Nanobody design against a bacterial RelE/ParE family toxin

The target was a bacterial type II toxin-antitoxin system toxin of the RelE/ParE family.

Target sequence: MQWRVAETRKVEKQLRRLPKNIQLIYRGLCDDIEQGGPTPFGWDSRPLKGYEDHYRITLAKKYRVIIHVVSPSIIVVKVAHRKDVYR

Starting nanobody, numbered sequentially rather than by an antibody scheme: EVQLAESGGGLVEPGGSLRLSCAASGRLFRYYLMGWGRQAPGKQRELVATIFSPSVIKYVDSVKGRFTISRDNAKNTVYLQMNSLKPEDTAVYYCNAVDLLNPGAGNESWGQGTQVTVSS

Predicted starting complex, target first:
Amino acid sequence: MQWRVAETRKVEKQLRRLPKNIQLIYRGLCDDIEQGGPTPFGWDSRPLKGYEDHYRITLAKKYRVIIHVVSPSIIVVKVAHRKDVYR
Amino acid sequence: EVQLAESGGGLVEPGGSLRLSCAASGRLFRYYLMGWGRQAPGKQRELVATIFSPSVIKYVDSVKGRFTISRDNAKNTVYLQMNSLKPEDTAVYYCNAVDLLNPGAGNESWGQGTQVTVSS
Repeated sequence: MQWRVAETRKVEKQLRRLPKNIQLIYRGLCDDIEQGGPTPFGWDSRPLKGYEDHYRITLAKKYRVIIHVVSPSIIVVKVAHRKDVYR
Repeated sequence: EVQLAESGGGLVEPGGSLRLSCAASGRLFRYYLMGWGRQAPGKQRELVATIFSPSVIKYVDSVKGRFTISRDNAKNTVYLQMNSLKPEDTAVYYCNAVDLLNPGAGNESWGQGTQVTVSS
């Protein structure tokens, strides 16, 4: 299955504010998602409670990535510190 | 702390090829920026290639097109395929790891090195 990751303009802005090491880790996550889908091997990815086709992925302990799966696309809808991700 | 074990060095003629391997121990390998450095006699050590993921790879100009870095996160291993070797590639090659999850002092590790000699 060929997966494609897409980002909204809002998420692009969120990414630019993150520390550089977190931005690099995020790019690695995107590569692994495109290869292995919404629950890529080696990442802590869990279904988002109360939402179908949404996953929460832990990024570098303190950050969270929320994705919406619209096969074959995976839409990144939020990237934030864990304290802010559900606002 | 990560421990690094290199292998695959040797003596090769100009134009030949070698494949270096580095086995990494430690937890959370996927969060390491992996790389290869080299140190020729009388010169400072230089990084020649780094990899975090397929879209996050860098090479120095002197090895572009000839060297290919890759990694296998399931095996905690990084590789350097060296093709079209030249005498100026002669050096001790070191595996390098930088912990991106825990930045700060002590986040970088180097292996013990493996000798690559390119001569006729």

All structures and binding effects here were predicted from modelled interfaces, and none was measured.

The first mutant carried the nanobody edits Ser55Asn and Leu101Trp, and its predicted binding deteriorated relative to the starting design. Ser55 in CDR2 had hydrogen-bonded to target Asp31 through both backbone and side chain, while Leu101 in CDR3 had rested against target Ala60 and Lys61. The mutant could not be placed reliably, and either larger side chain might have been responsible. The starting design remained the incumbent, the best so far.

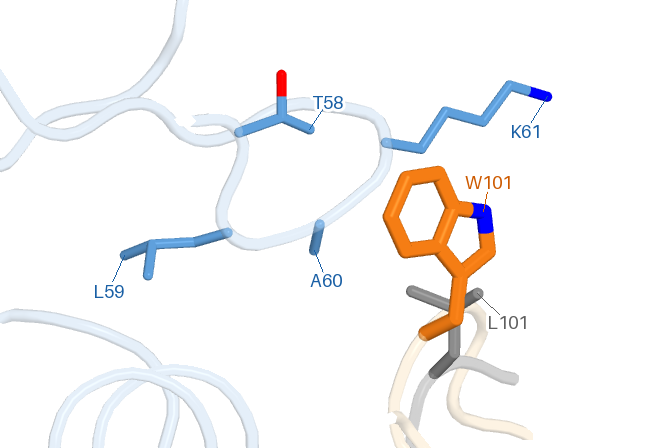
Leu101Trp beside target Thr58, Leu59, Ala60 and Lys61, with the old side chain gray, the new one orange and target residues blue. The close-ups each come from a single predicted structure, whose polar contacts are dashed; some don't hold up in repeat predictions, and the text doesn't count them.

With Ser55Ala alone in place, predicted binding fell. Alanine lacks the hydroxyl that serine had offered to target Asp31. No dependable model of the complex emerged, but the result suggested that a polar side chain was useful here.

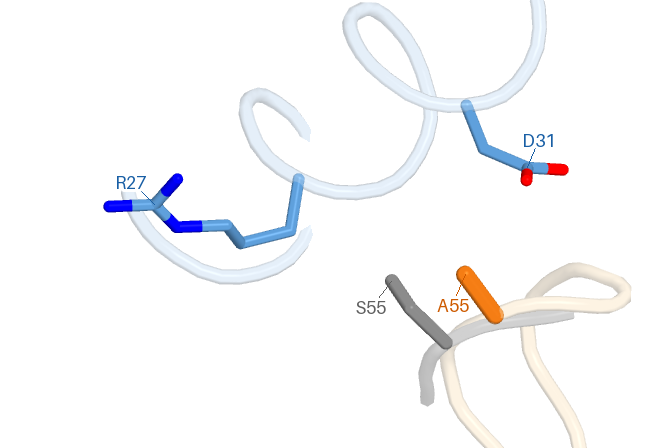
Ser55Ala with target Arg27 and Asp31.

The next edit was Leu100Trp in CDR3, and the computed outcome was a decline in binding. Leu100 had lain against target Leu24 and Ile25, its backbone hydrogen-bonded to Asn21. The mutant's placement was uncertain, and the rigid indole may have been too bulky for that hydrophobic helix surface.

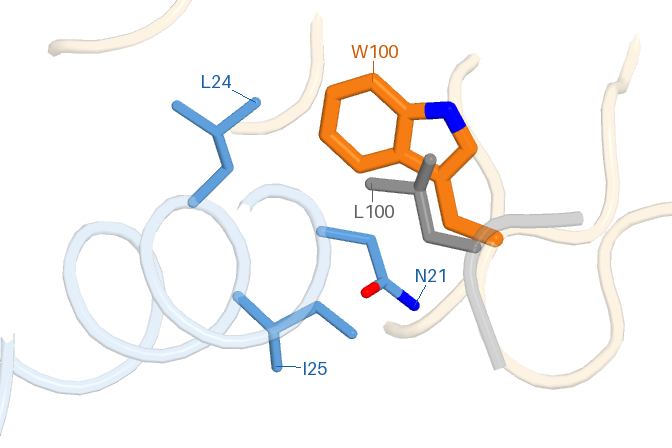
Leu100Trp with target Asn21, Leu24 and Ile25.

Against the incumbent, Pro54Arg in CDR2 raised predicted affinity. Proline had simply leaned on target Asp31. Arginine formed a backbone hydrogen bond to that residue and a salt bridge with target Glu34. Unlike proline, it has a backbone NH to donate, and its positive charge probably suited this acidic stretch of helix. The mutant became the incumbent.

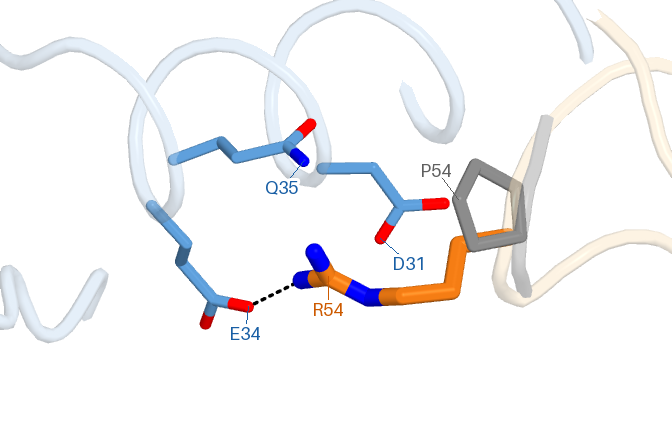
Pro54Arg with target Asp31, Glu34 and Gln35.

For Arg54Pro together with Pro103Ile, modelled binding deteriorated. Restoring proline gave up the hydrogen bond to target Asp31 and the salt bridge with Glu34. In CDR3, Ile103 settled against target Asn21, which Pro103 had only grazed, but this apparently did not make up for the loss of arginine. Arg54 was kept.

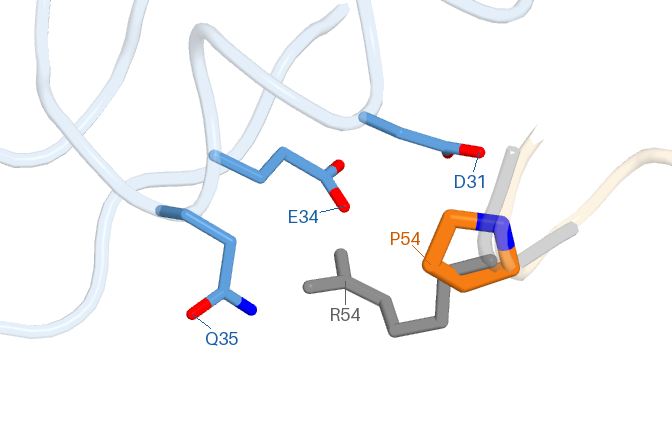
Arg54Pro with target Asp31, Glu34 and Gln35.

With Ser55Lys in place, predicted binding stayed about level. Lysine lost serine's side-chain hydrogen bond to target Asp31 but kept the backbone one, lay along that residue and formed a salt bridge with Glu34. Nanobody Arg54 also picked up a contact with target Gln35. One polar interaction seemed to have replaced another, so a hydroxyl was not indispensable. The incumbent stood.

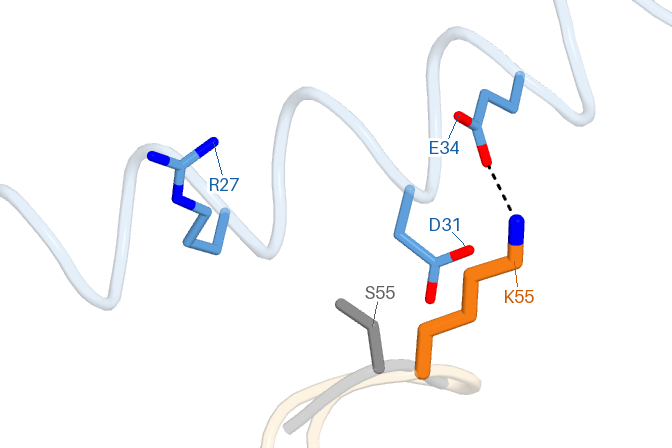
Ser55Lys with target Arg27, Asp31 and Glu34.

Another mutant carried Ser53Arg in CDR2, and the result was a steep decline in predicted binding. Ser53 had sat against target Asp31 and hydrogen-bonded to it. No trustworthy arrangement was found with arginine. Although its charge complemented the nearby acids, there was probably too little room for so long a side chain.

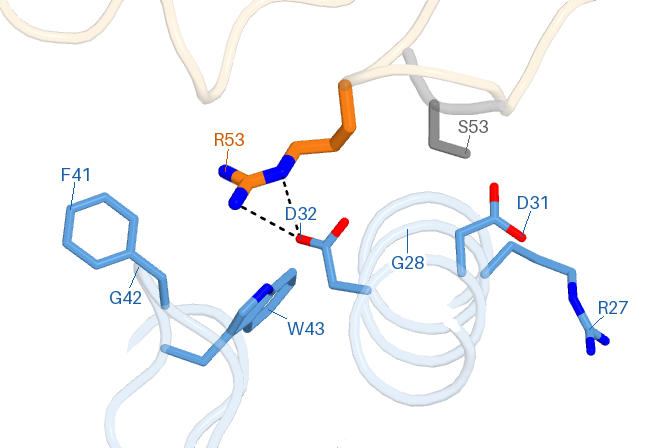
Ser53Arg with target Arg27, Gly28, Asp31, Asp32 and Trp43.

Compared with the incumbent, Tyr31Phe and Val56Arg together lowered predicted affinity. In CDR1, Tyr31 had contacted target Ile25 and Ala60, whereas Phe31 contacted Ile25 and Trp43. In CDR2, Val56 had touched target Arg27, and Arg56 added Leu24 but brought its positive charge close to that of Arg27. Repulsion and the lost Ala60 contact were both plausible costs, which this mutant could not separate.

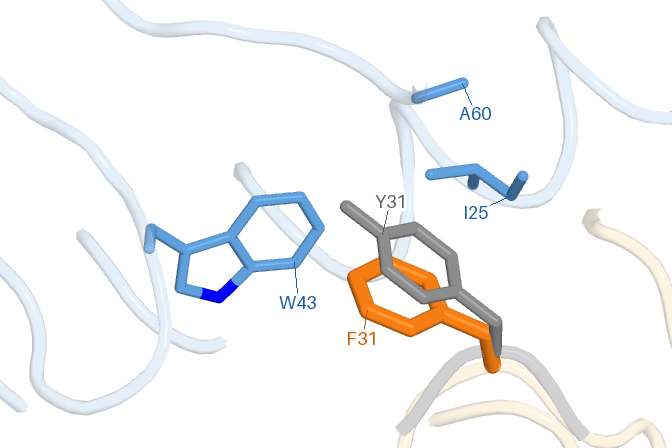
Tyr31Phe with target Ile25, Trp43 and Ala60.

For Val56Ile with Leu101Ile, computed binding improved. Ile56 kept the contact with target Arg27 and extended to Leu24, adding hydrophobic surface without a charge. Ile101 met target Ala60 as leucine had. Elsewhere, nanobody Tyr31 gained a hydrogen bond to the backbone of target Ala60, while Arg54 lost its backbone bond to Asp31. Neither edit could be credited alone, and both passed into the new incumbent.

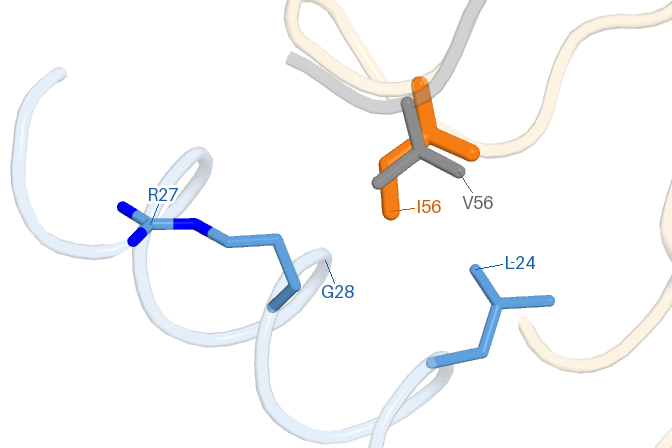
Val56Ile with target Leu24, Arg27 and Gly28.

With Ser53Gly and Ser55Asn in place, predicted binding fell sharply. Both serines had been hydrogen-bonded to target Asp31, and the mutant yielded no reliable complex. Glycine removed one hydroxyl and may have loosened the loop, while asparagine replaced the other with a larger amide. Disrupting both partners of Asp31 at once was a likely explanation.

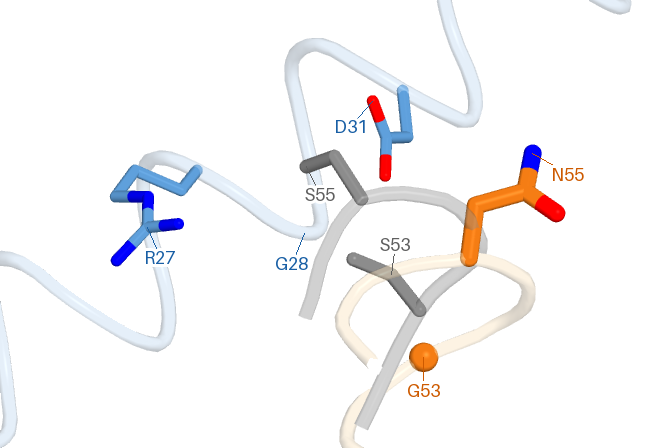
Ser53Gly and Ser55Asn with target Arg27, Gly28 and Asp31.

Tyr31Phe was then made on its own, and the outcome was a decline in modelled binding. The ring still lay against target Ile25 and Trp43, but it lost both the contact with Ala60 and the hydrogen bond to that residue's backbone. Nanobody Arg30 gained a hydrogen bond to the backbone of target Gly28, which apparently did not compensate. Since the two side chains differ only by a hydroxyl, that group appeared to matter.

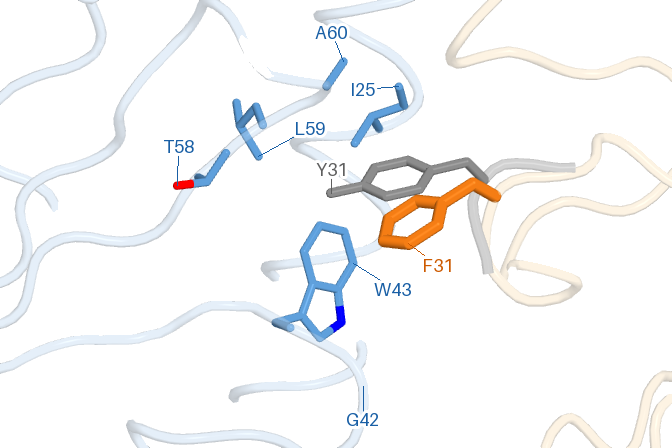
Tyr31Phe with target Ile25, Trp43, Leu59 and Ala60.

Taking the incumbent as the baseline, Phe52Ile with Pro103Arg lowered predicted affinity. Phe52 in CDR2 had covered target Leu24, Ile25 and Gly28, but isoleucine reached only Leu24. Arg103 contacted target Asn21, as proline did in the incumbent, and this model also showed a gained salt bridge from nanobody Arg54 to target Glu34. A glycine leaves an open spot on a helix that a flat ring can cover, so the lost packing was the more visible cost, though it was not isolated.

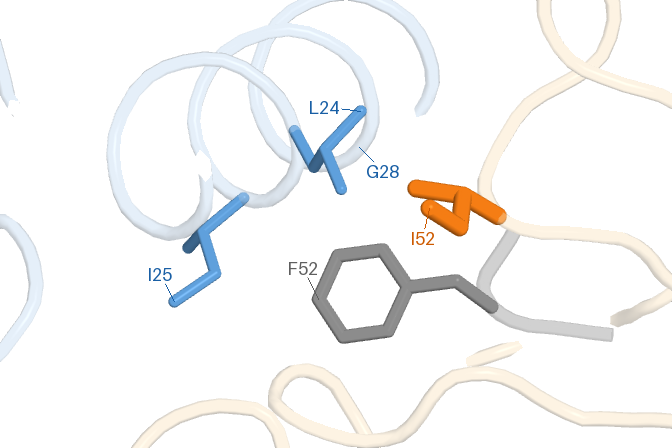
Phe52Ile with target Leu24, Ile25 and Gly28.

For Leu28Asp with Leu100Phe, predicted binding deteriorated greatly. Leu28 in CDR1 had only brushed target Lys61, and aspartate made no consistent contact. Phe100 retained leucine's contacts with target Asn21, Leu24 and Ile25, and nanobody Arg30 gained a hydrogen bond to the backbone of target Phe41. The contacts did not explain so large a drop.

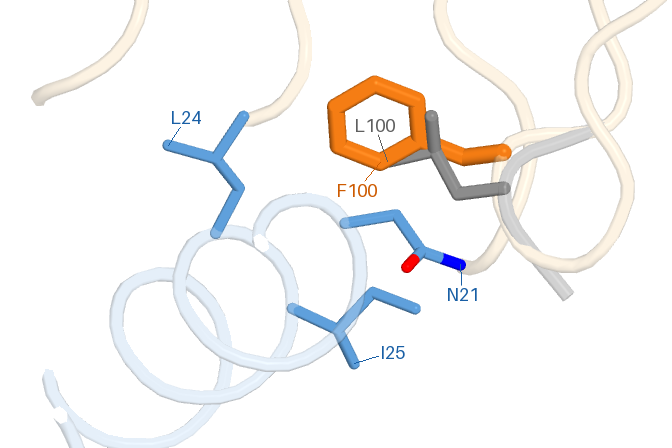
Leu100Phe with target Asn21, Leu24 and Ile25.

With Ser53Glu and Ser55Asp in place, computed binding fell steeply. Two serines that had hydrogen-bonded to target Asp31 became carboxylates. The mutant could not be positioned with confidence, but repulsion from target Asp31, Asp32 and Glu34 was a reasonable inference, perhaps with crowding at position 53.

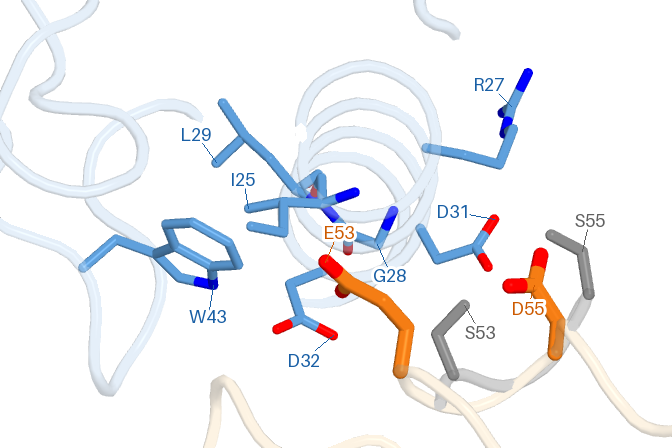
Ser53Glu and Ser55Asp, laid onto the earlier design's pose, with target Arg27, Gly28, Asp31 and Asp32.

The nanobody next received Arg30Gly and Phe52Ile, and the outcome was a large decline in predicted binding. Arg30 in CDR1 had rested on target Trp43, which glycine hardly reached, and Ile52 again contacted only Leu24. Ser53 and Ser55 also lost their hydrogen bonds to target Asp31. Arg54 bridged to target Glu34 and framework Asn73 gained packing and a hydrogen bond with target Asp32, which suggested that the nanobody had shifted after losing two large side chains.

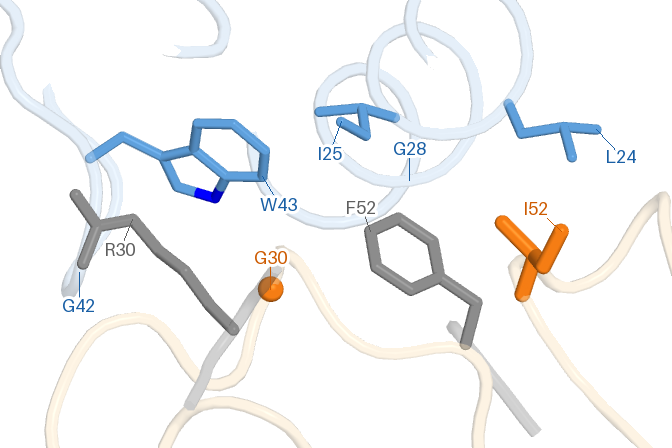
Arg30Gly and Phe52Ile with target Leu24, Ile25, Gly28 and Trp43.

Relative to the incumbent, Ser55Thr with Ile101Val raised predicted affinity. Threonine kept both of serine's hydrogen bonds to target Asp31 and added packing against it, plausibly through its extra methyl group. Val101 contacted target Lys61 as well as Ala60, and nanobody Arg54 gained salt bridges with target Asp31 and Glu34. The two edits shared the credit, and both were kept.

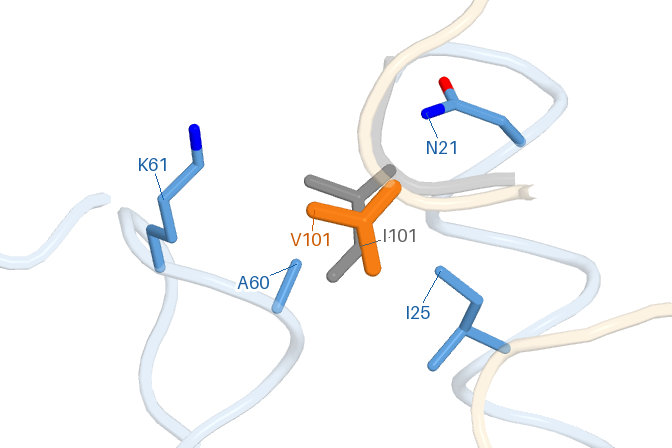
Ile101Val with target Asn21, Ile25, Ala60 and Lys61.

That last mutant was the best overall. It differed from the start by Pro54Arg, Ser55Thr, Val56Ile and Leu101Val, had a confidently modelled interface and was predicted to bind far better.

Final sequence: EVQLAESGGGLVEPGGSLRLSCAASGRLFRYYLMGWGRQAPGKQRELVATIFSRTIIKYVDSVKGRFTISRDNAKNTVYLQMNSLKPEDTAVYYCNAVDLVNPGAGNESWGQGTQVTVSS

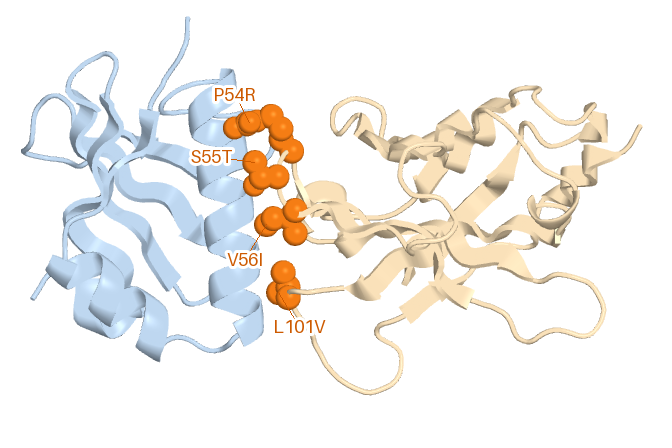
The final complex, with the target pale blue, the nanobody pale orange and the side chains changed from the start as orange spheres.

The predictions favored a polar CDR2 built around target Asp31. That meant serine at nanobody position 53, arginine at 54 to pair with target Asp31 and Glu34, and a hydrogen-bonding side chain at 55, where threonine featured in the best design and lysine roughly matched serine. On the hydrophobic part of the same helix, around target Leu24, Ile25 and Gly28, they favored the nanobody's Phe52, Leu100 and an uncharged, branched residue such as Ile56.

In CDR1 they favored tyrosine at 31, with its ring against target Ile25 and Trp43 and its hydroxyl available to the Ala60 backbone, alongside Arg30, which met target Trp43 and Asp32. A compact aliphatic residue at 101 suited target Ala60 and Lys61. The predictions argued against arginine at 53, alanine at 55, tryptophan at 100 and removing the Tyr31 hydroxyl. On evidence from paired edits only, they also disfavored acidic residues facing target Asp31, a positive charge beside target Arg27, and smaller side chains at nanobody positions 30 and 52.